The site on this DUF1905 domain-containing protein from Micrococcales poses a mixed chemical problem. Aromatic and other nonpolar side chains lie among serines, threonines and basic residues, so a nanobody must cover greasy surface without stranding polar groups. All structures and binding changes here come from computer prediction, with no laboratory measurement.

Target: MDLEVTGDIWYWRGPSPFHFVTVDDEGAEFLREIMREVTYGWGMIPVQARIGDTPYTTSLFPKNGGYIVPIKDAVRRAEELEDGDVVTISMTVTSSRWR

Starting nanobody: EVQLVESGGGLVQAGGSLRLFCAASGFTVSDYNIAWLRQAPGKRREWVALIAFFGMTFYADSVKDRFTISRDNAKNTVSLQMNSLKPEDTAIYFCARLGDFYYDLWGQGTQVTVSS

Both chains are numbered sequentially, without an antibody numbering scheme. Each mutant is compared with the template, the best design up to that point.

## Mutant 1: M56Y

M56Y leaves computed binding about the same. This CDR2 methionine only grazes target W12, P62 and K63, and tyrosine grazes K63 alone, so the ring appears to find little use. The starting design remains the template.

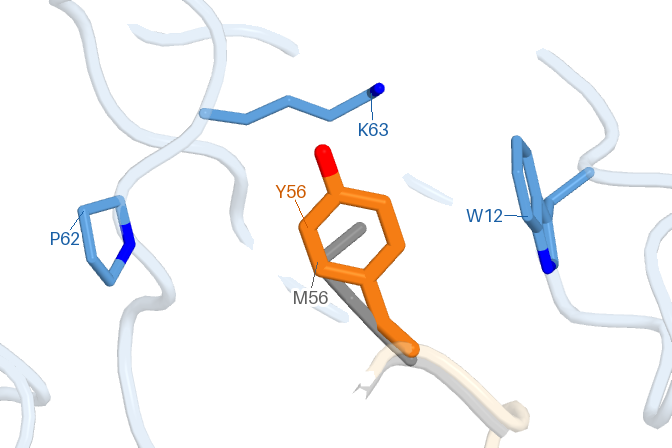
M56Y near target W12, P62 and K63, with the old side chain gray, the new one orange and target residues blue. Only one of the repeated predictions is pictured each time, with dashes for its possible hydrogen bonds; the text goes by what most predictions agree on, which may be fewer bonds.

## Mutant 2: N33L/F54Y/D100E/Y103F

N33L/F54Y/D100E/Y103F is a poorer predicted binder, with no reliable pose. In the template, binder F54 packs against target W12, F20 and F61, D100 hydrogen-bonds to target T57, and Y103 rests on target W98; N33 in CDR1 makes little contact. The loss cannot be assigned to one substitution, and none is kept.

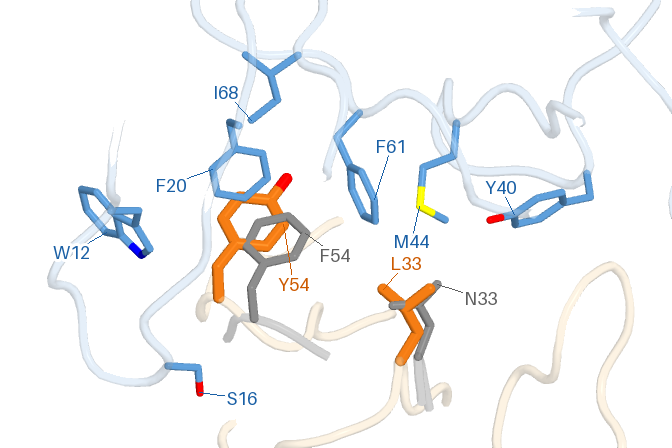
F54Y and N33L with target W12, S16, F20, Y40, M44 and F61.

## Mutant 3: F58G/F101Y

With F58G/F101Y, computed binding holds roughly steady. Glycine in CDR2 gives up packing on target W42 and F61, while binder M56 gains contact with W42. In CDR3, the tyrosine trades packing on target T57 for a hydrogen bond to target Q48. Gains and losses may cancel, and the template stands.

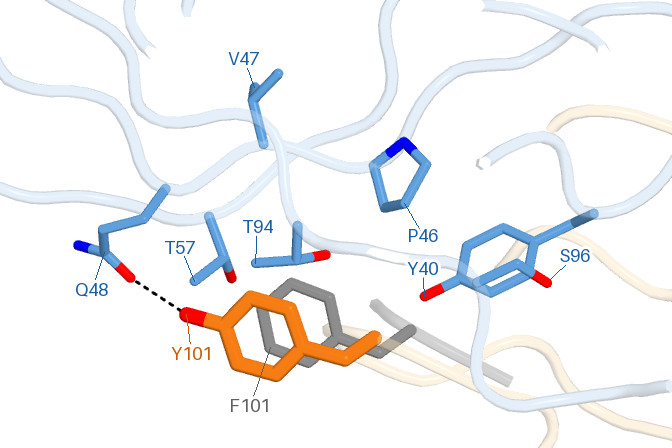
F101Y among target Y40, P46, Q48, T57 and T94.

## Mutant 4: T57I/L98F

Computed binding goes up with T57I/L98F, which becomes the template. Binder position 57 has no persistent contact in either form. In CDR3, F98 keeps leucine's packing on target Y40 and also reaches P46, while binder N33 gains a hydrogen bond to Y40. Broader nonpolar coverage is a plausible cause, although neither substitution is tested alone.

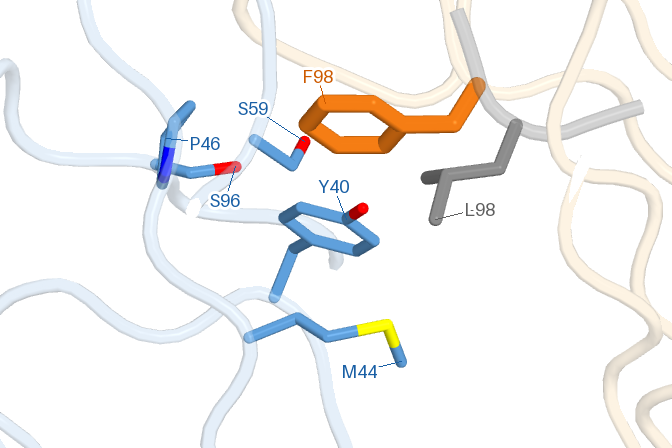
L98F beside target Y40, M44 and P46.

## Mutant 5: F98W

F98W makes no appreciable difference to predicted binding and is not retained. Tryptophan covers the same target Y40 and P46, so its larger ring seems to add little. Binder A35 gains packing on target W42, but binder Y103 stops packing on Y40.

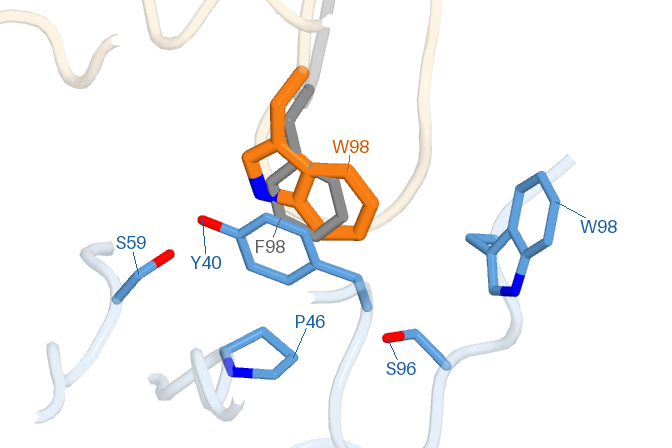
F98W beside target Y40 and P46.

## Mutant 6: G55A/D100N/F101W/Y103T

G55A/D100N/F101W/Y103T lowers computed binding and is discarded. Besides altering a CDR2 glycine near target P15, it changes the CDR3 residues that contact target T57, T94, Y40 and W98. Lost packing or added bulk could be responsible, but the pose is too uncertain to tell.

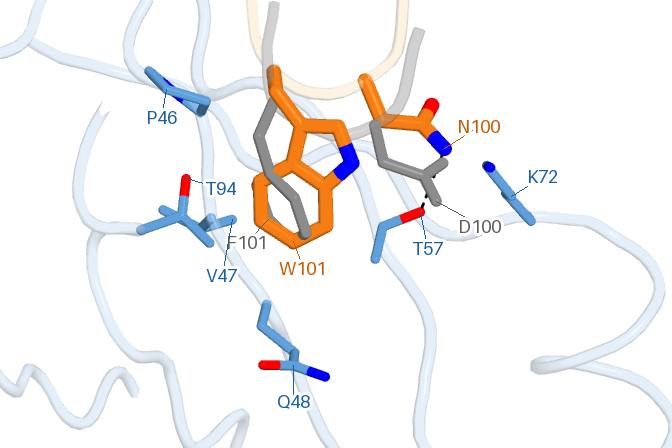
F101W and D100N near target P46, Q48, T57, K72 and T94.

## Mutant 7: F54Y

F54Y alone gives a poorer predicted binder, without a dependable pose. The template's phenylalanine sits against target W12, F20 and F61, and its backbone hydrogen-bonds to that of target S16. An added hydroxyl probably fits badly in this aromatic cluster, and could account for mutant 2 as well. F54 stays.

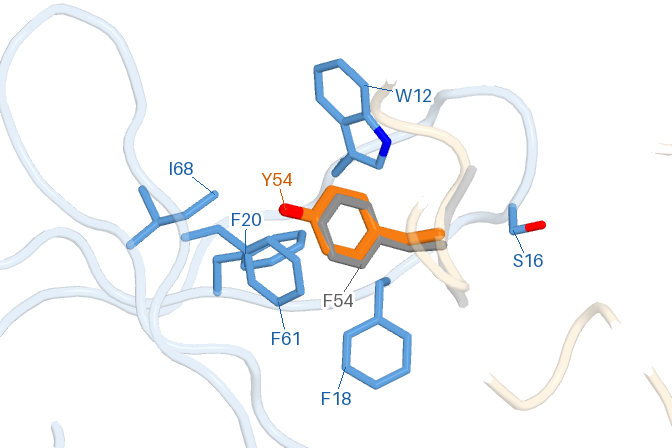
F54Y among target W12, S16, F18, F20 and F61.

## Mutant 8: A52I

Computed binding goes down with A52I, and the model cannot place the nanobody with confidence. Alanine in CDR2 already packs on target F61, which suggests there is no room for a larger, branched side chain. A52 is retained.

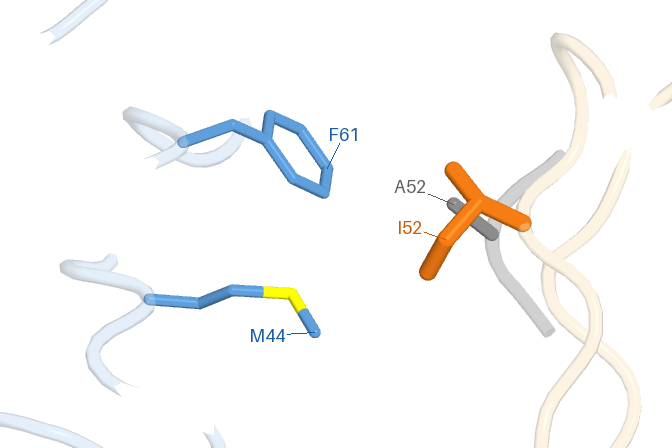
A52I next to target M44 and F61.

## Mutant 9: L50H/F54L/G55R/F98I

L50H/F54L/G55R/F98I is a far poorer predicted binder and is dropped. It makes binder position 50 more polar against target W42 and M44, removes the rings at 54 and 98, and puts a bulky cation near target P15. Several nonpolar contacts may suffer together, though no trustworthy pose emerges to show this.

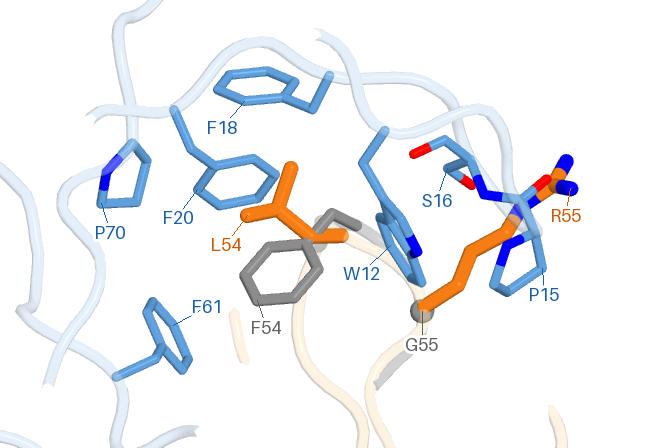
F54L and G55R laid onto the earlier design's pose, near target W12, P15, S16, F20 and F61.

## Mutant 10: F58G

F58G alone raises computed binding and is carried forward. The binder loses this ring's packing on target W42, M44 and F61, but its M56 now packs on W42 and K63. Removing bulk may let CDR2 settle more favorably. The same substitution brought no net gain in mutant 3, alongside F101Y and on an earlier template.

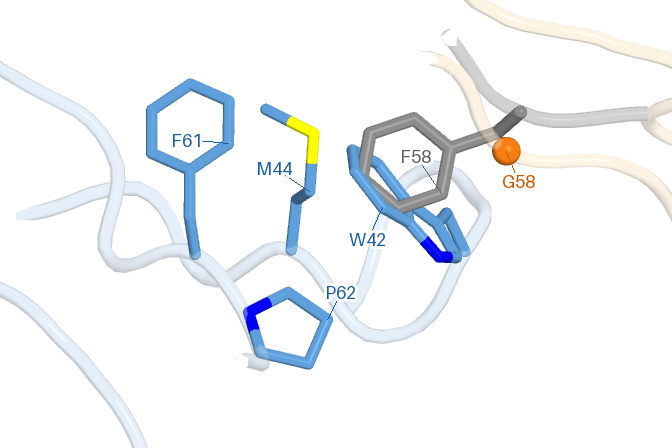
F58G beside target W42, M44, F61 and P62.

## Mutant 11: N33L/I57T/F98L/Y102E

Predicted binding falls sharply with N33L/I57T/F98L/Y102E, and the template is unchanged. The mutant reverses mutant 4, removes the amide that hydrogen-bonds to target Y40, and replaces a CDR3 ring lying on target R99. Glutamate might seem to suit that arginine, but without a credible pose its effect cannot be separated from the others.

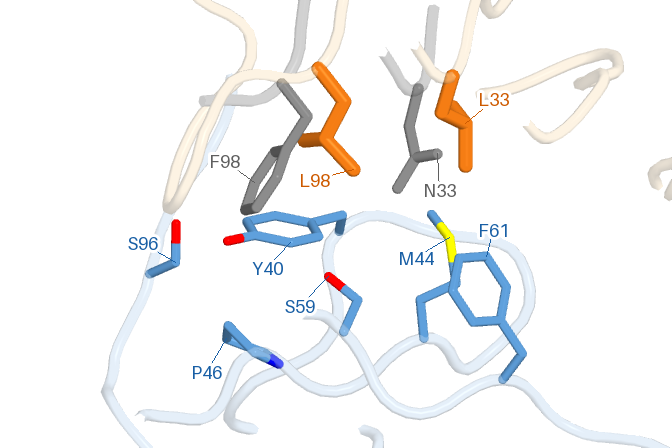
N33L and F98L near target Y40, M44, P46 and F61.

## Mutant 12: D100Q

D100Q is a better predicted binder and the new template. Glutamine still packs on target T57 but loses aspartate's hydrogen bond. Binder F98 gains target M44, and binder F101 and Y102 engage target Y40, while N33 loses its bond to Y40. The benefit may come from this resettling of CDR3.

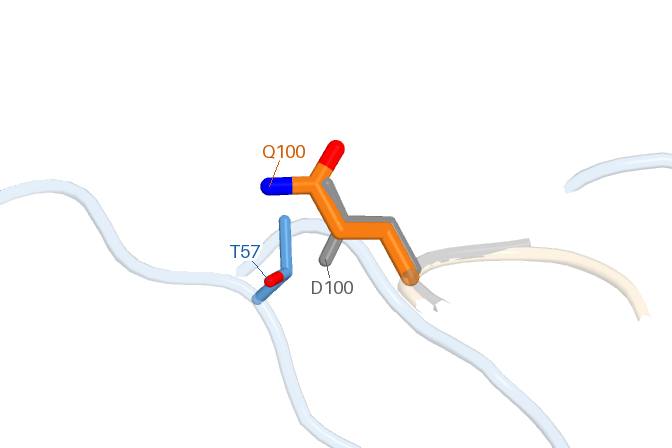
D100Q against target T57.

## Mutant 13: G55S/Q100D

G55S/Q100D sends computed binding down steeply and is rejected. Serine packs on target P15 and hydrogen-bonds to S16, and aspartate regains its bond to target T57. However, binder F54 loses its backbone bond to S16, and binder N33 leaves target M44 and F61. The added hydrogen bonds apparently fail to compensate, though the contacts do not clearly explain so large a drop.

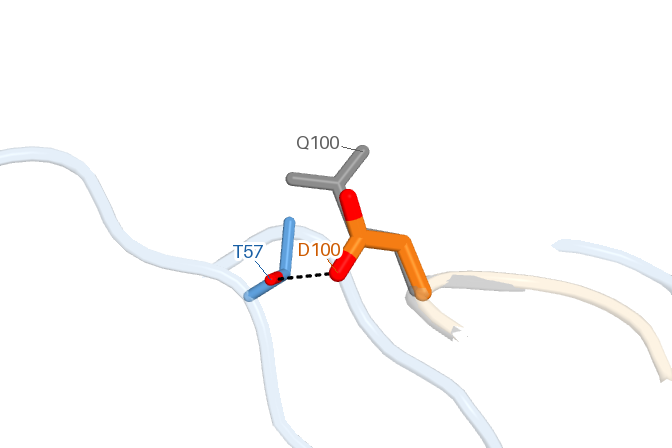
Q100D against target T57.

## Mutant 14: F53Y/F54Y/F101Y/Y102L

F53Y/F54Y/F101Y/Y102L is a much poorer predicted binder and is set aside. The pose shifts: binder Y54 leaves target W12 and hydrogen-bonds to the backbone of target S59, while Y53 bonds to target T58. In CDR3, Y101 loses contact with target Y40 and T57, and L102 with Y40 and R99. The shift is consistent with the cluster rejecting a hydroxyl at 54, but the other substitutions may contribute.

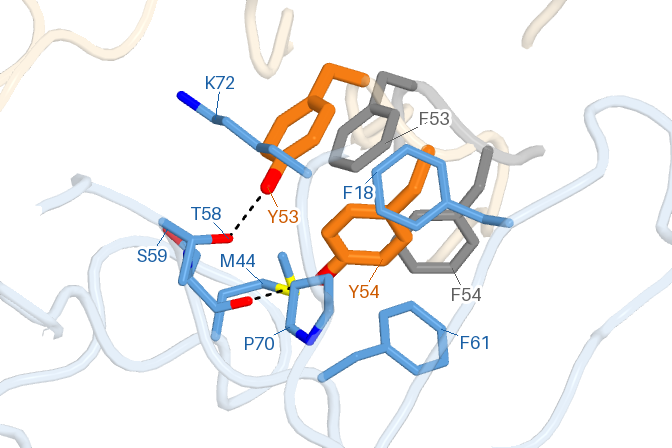
F54Y and F53Y among target F18, T58, S59, F61, P70 and K72.

## Mutant 15: I57T/F98S/Q100D/F101T

Computed binding rises with I57T/F98S/Q100D/F101T, which takes over as template. Binder position 57 still only brushes target W42, but CDR3 changes character. S98 hydrogen-bonds to target Y40, T101 packs on target P46, and D100 forms a salt bridge with target K72 and backbone hydrogen bonds with S59. Smaller neighbors may let aspartate reach partners it lacked in earlier templates, although no substitution is isolated.

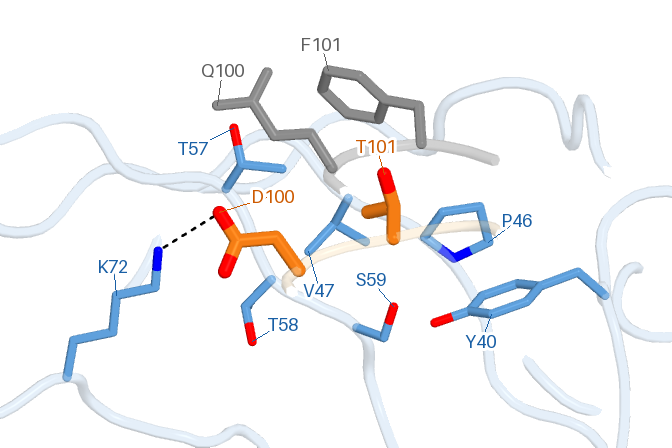
F101T and Q100D with target Y40, P46, T57, S59 and K72.

## Mutant 16: I34M/F53Y/G55S/G99A

I34M/F53Y/G55S/G99A is a better predicted binder, and all its substitutions are kept. Binder M34 makes no lasting target contact, and A99 only skims target T57. Y53 keeps target F18 but loses F61 and P70, while S55 packs on target P15 and hydrogen-bonds to S16. Binder F54 gains target F18, and M56 gains F20 and I68. Fuller CDR2 packing may explain the gain. F53Y and G55S each appeared in a much poorer mutant, so their effects likely depend on accompanying residues.

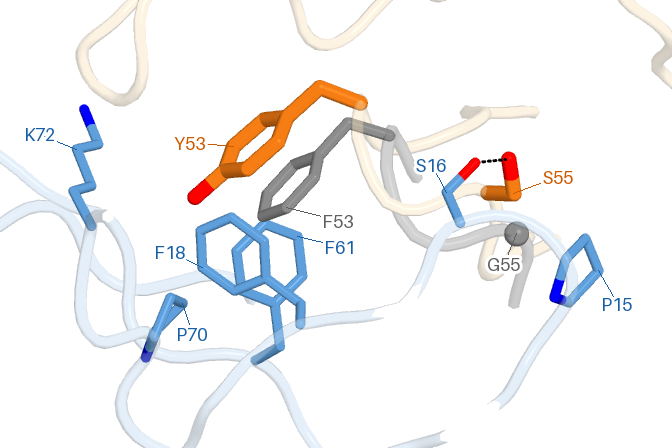
F53Y and G55S near target P15, S16, F18, F61 and P70.

## The resulting design

Mutant 16 is the best overall, a far better predicted binder than the start, with a confidently modelled interface. Its net substitutions are I34M/F53Y/G55S/F58G/L98S/G99A/F101T.

Final nanobody: EVQLVESGGGLVQAGGSLRLFCAASGFTVSDYNMAWLRQAPGKRREWVALIAYFSMTGYADSVKDRFTISRDNAKNTVSLQMNSLKPEDTAIYFCARSADTYYDLWGQGTQVTVSS

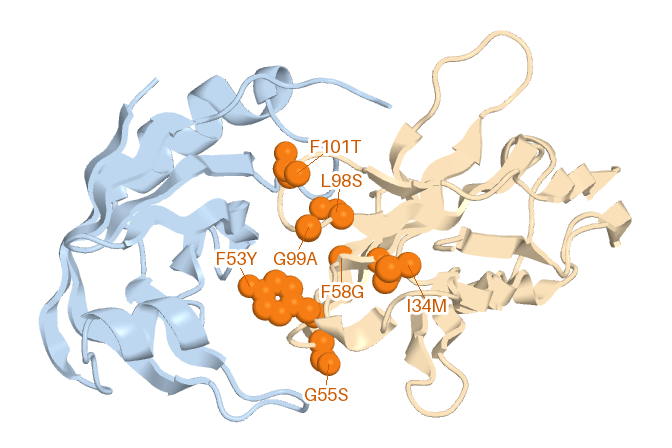
The final complex, with the target pale blue, the binder pale orange and side chains that differ from the start as orange spheres.

## What the target wants

The predictions favor a largely nonpolar CDR2, with phenylalanine at binder position 54 against target W12, F18, F20, F61 and P70. Around it, they favor a small alanine at 52, an aromatic ring at 53, a flexible methionine at 56 and glycine at 58. Binder L37, W47 and L50 together cover target W42, M44 and W98, though none is tested singly.

In CDR3, the favored combination is small polar residues at 98 and 101, with aspartate at 100 reaching target S59 and K72. With phenylalanines at 98 and 101, glutamine does better at 100. Binder Y102 and Y103 supply packing and hydrogen bonds to the target backbone at S95 and Y40, respectively.

The predictions argue most directly against tyrosine at binder position 54 and isoleucine at 52. Larger rings at 56 or 98 bring no computed gain, and added hydrogen bonds do not by themselves signal a better predicted binder.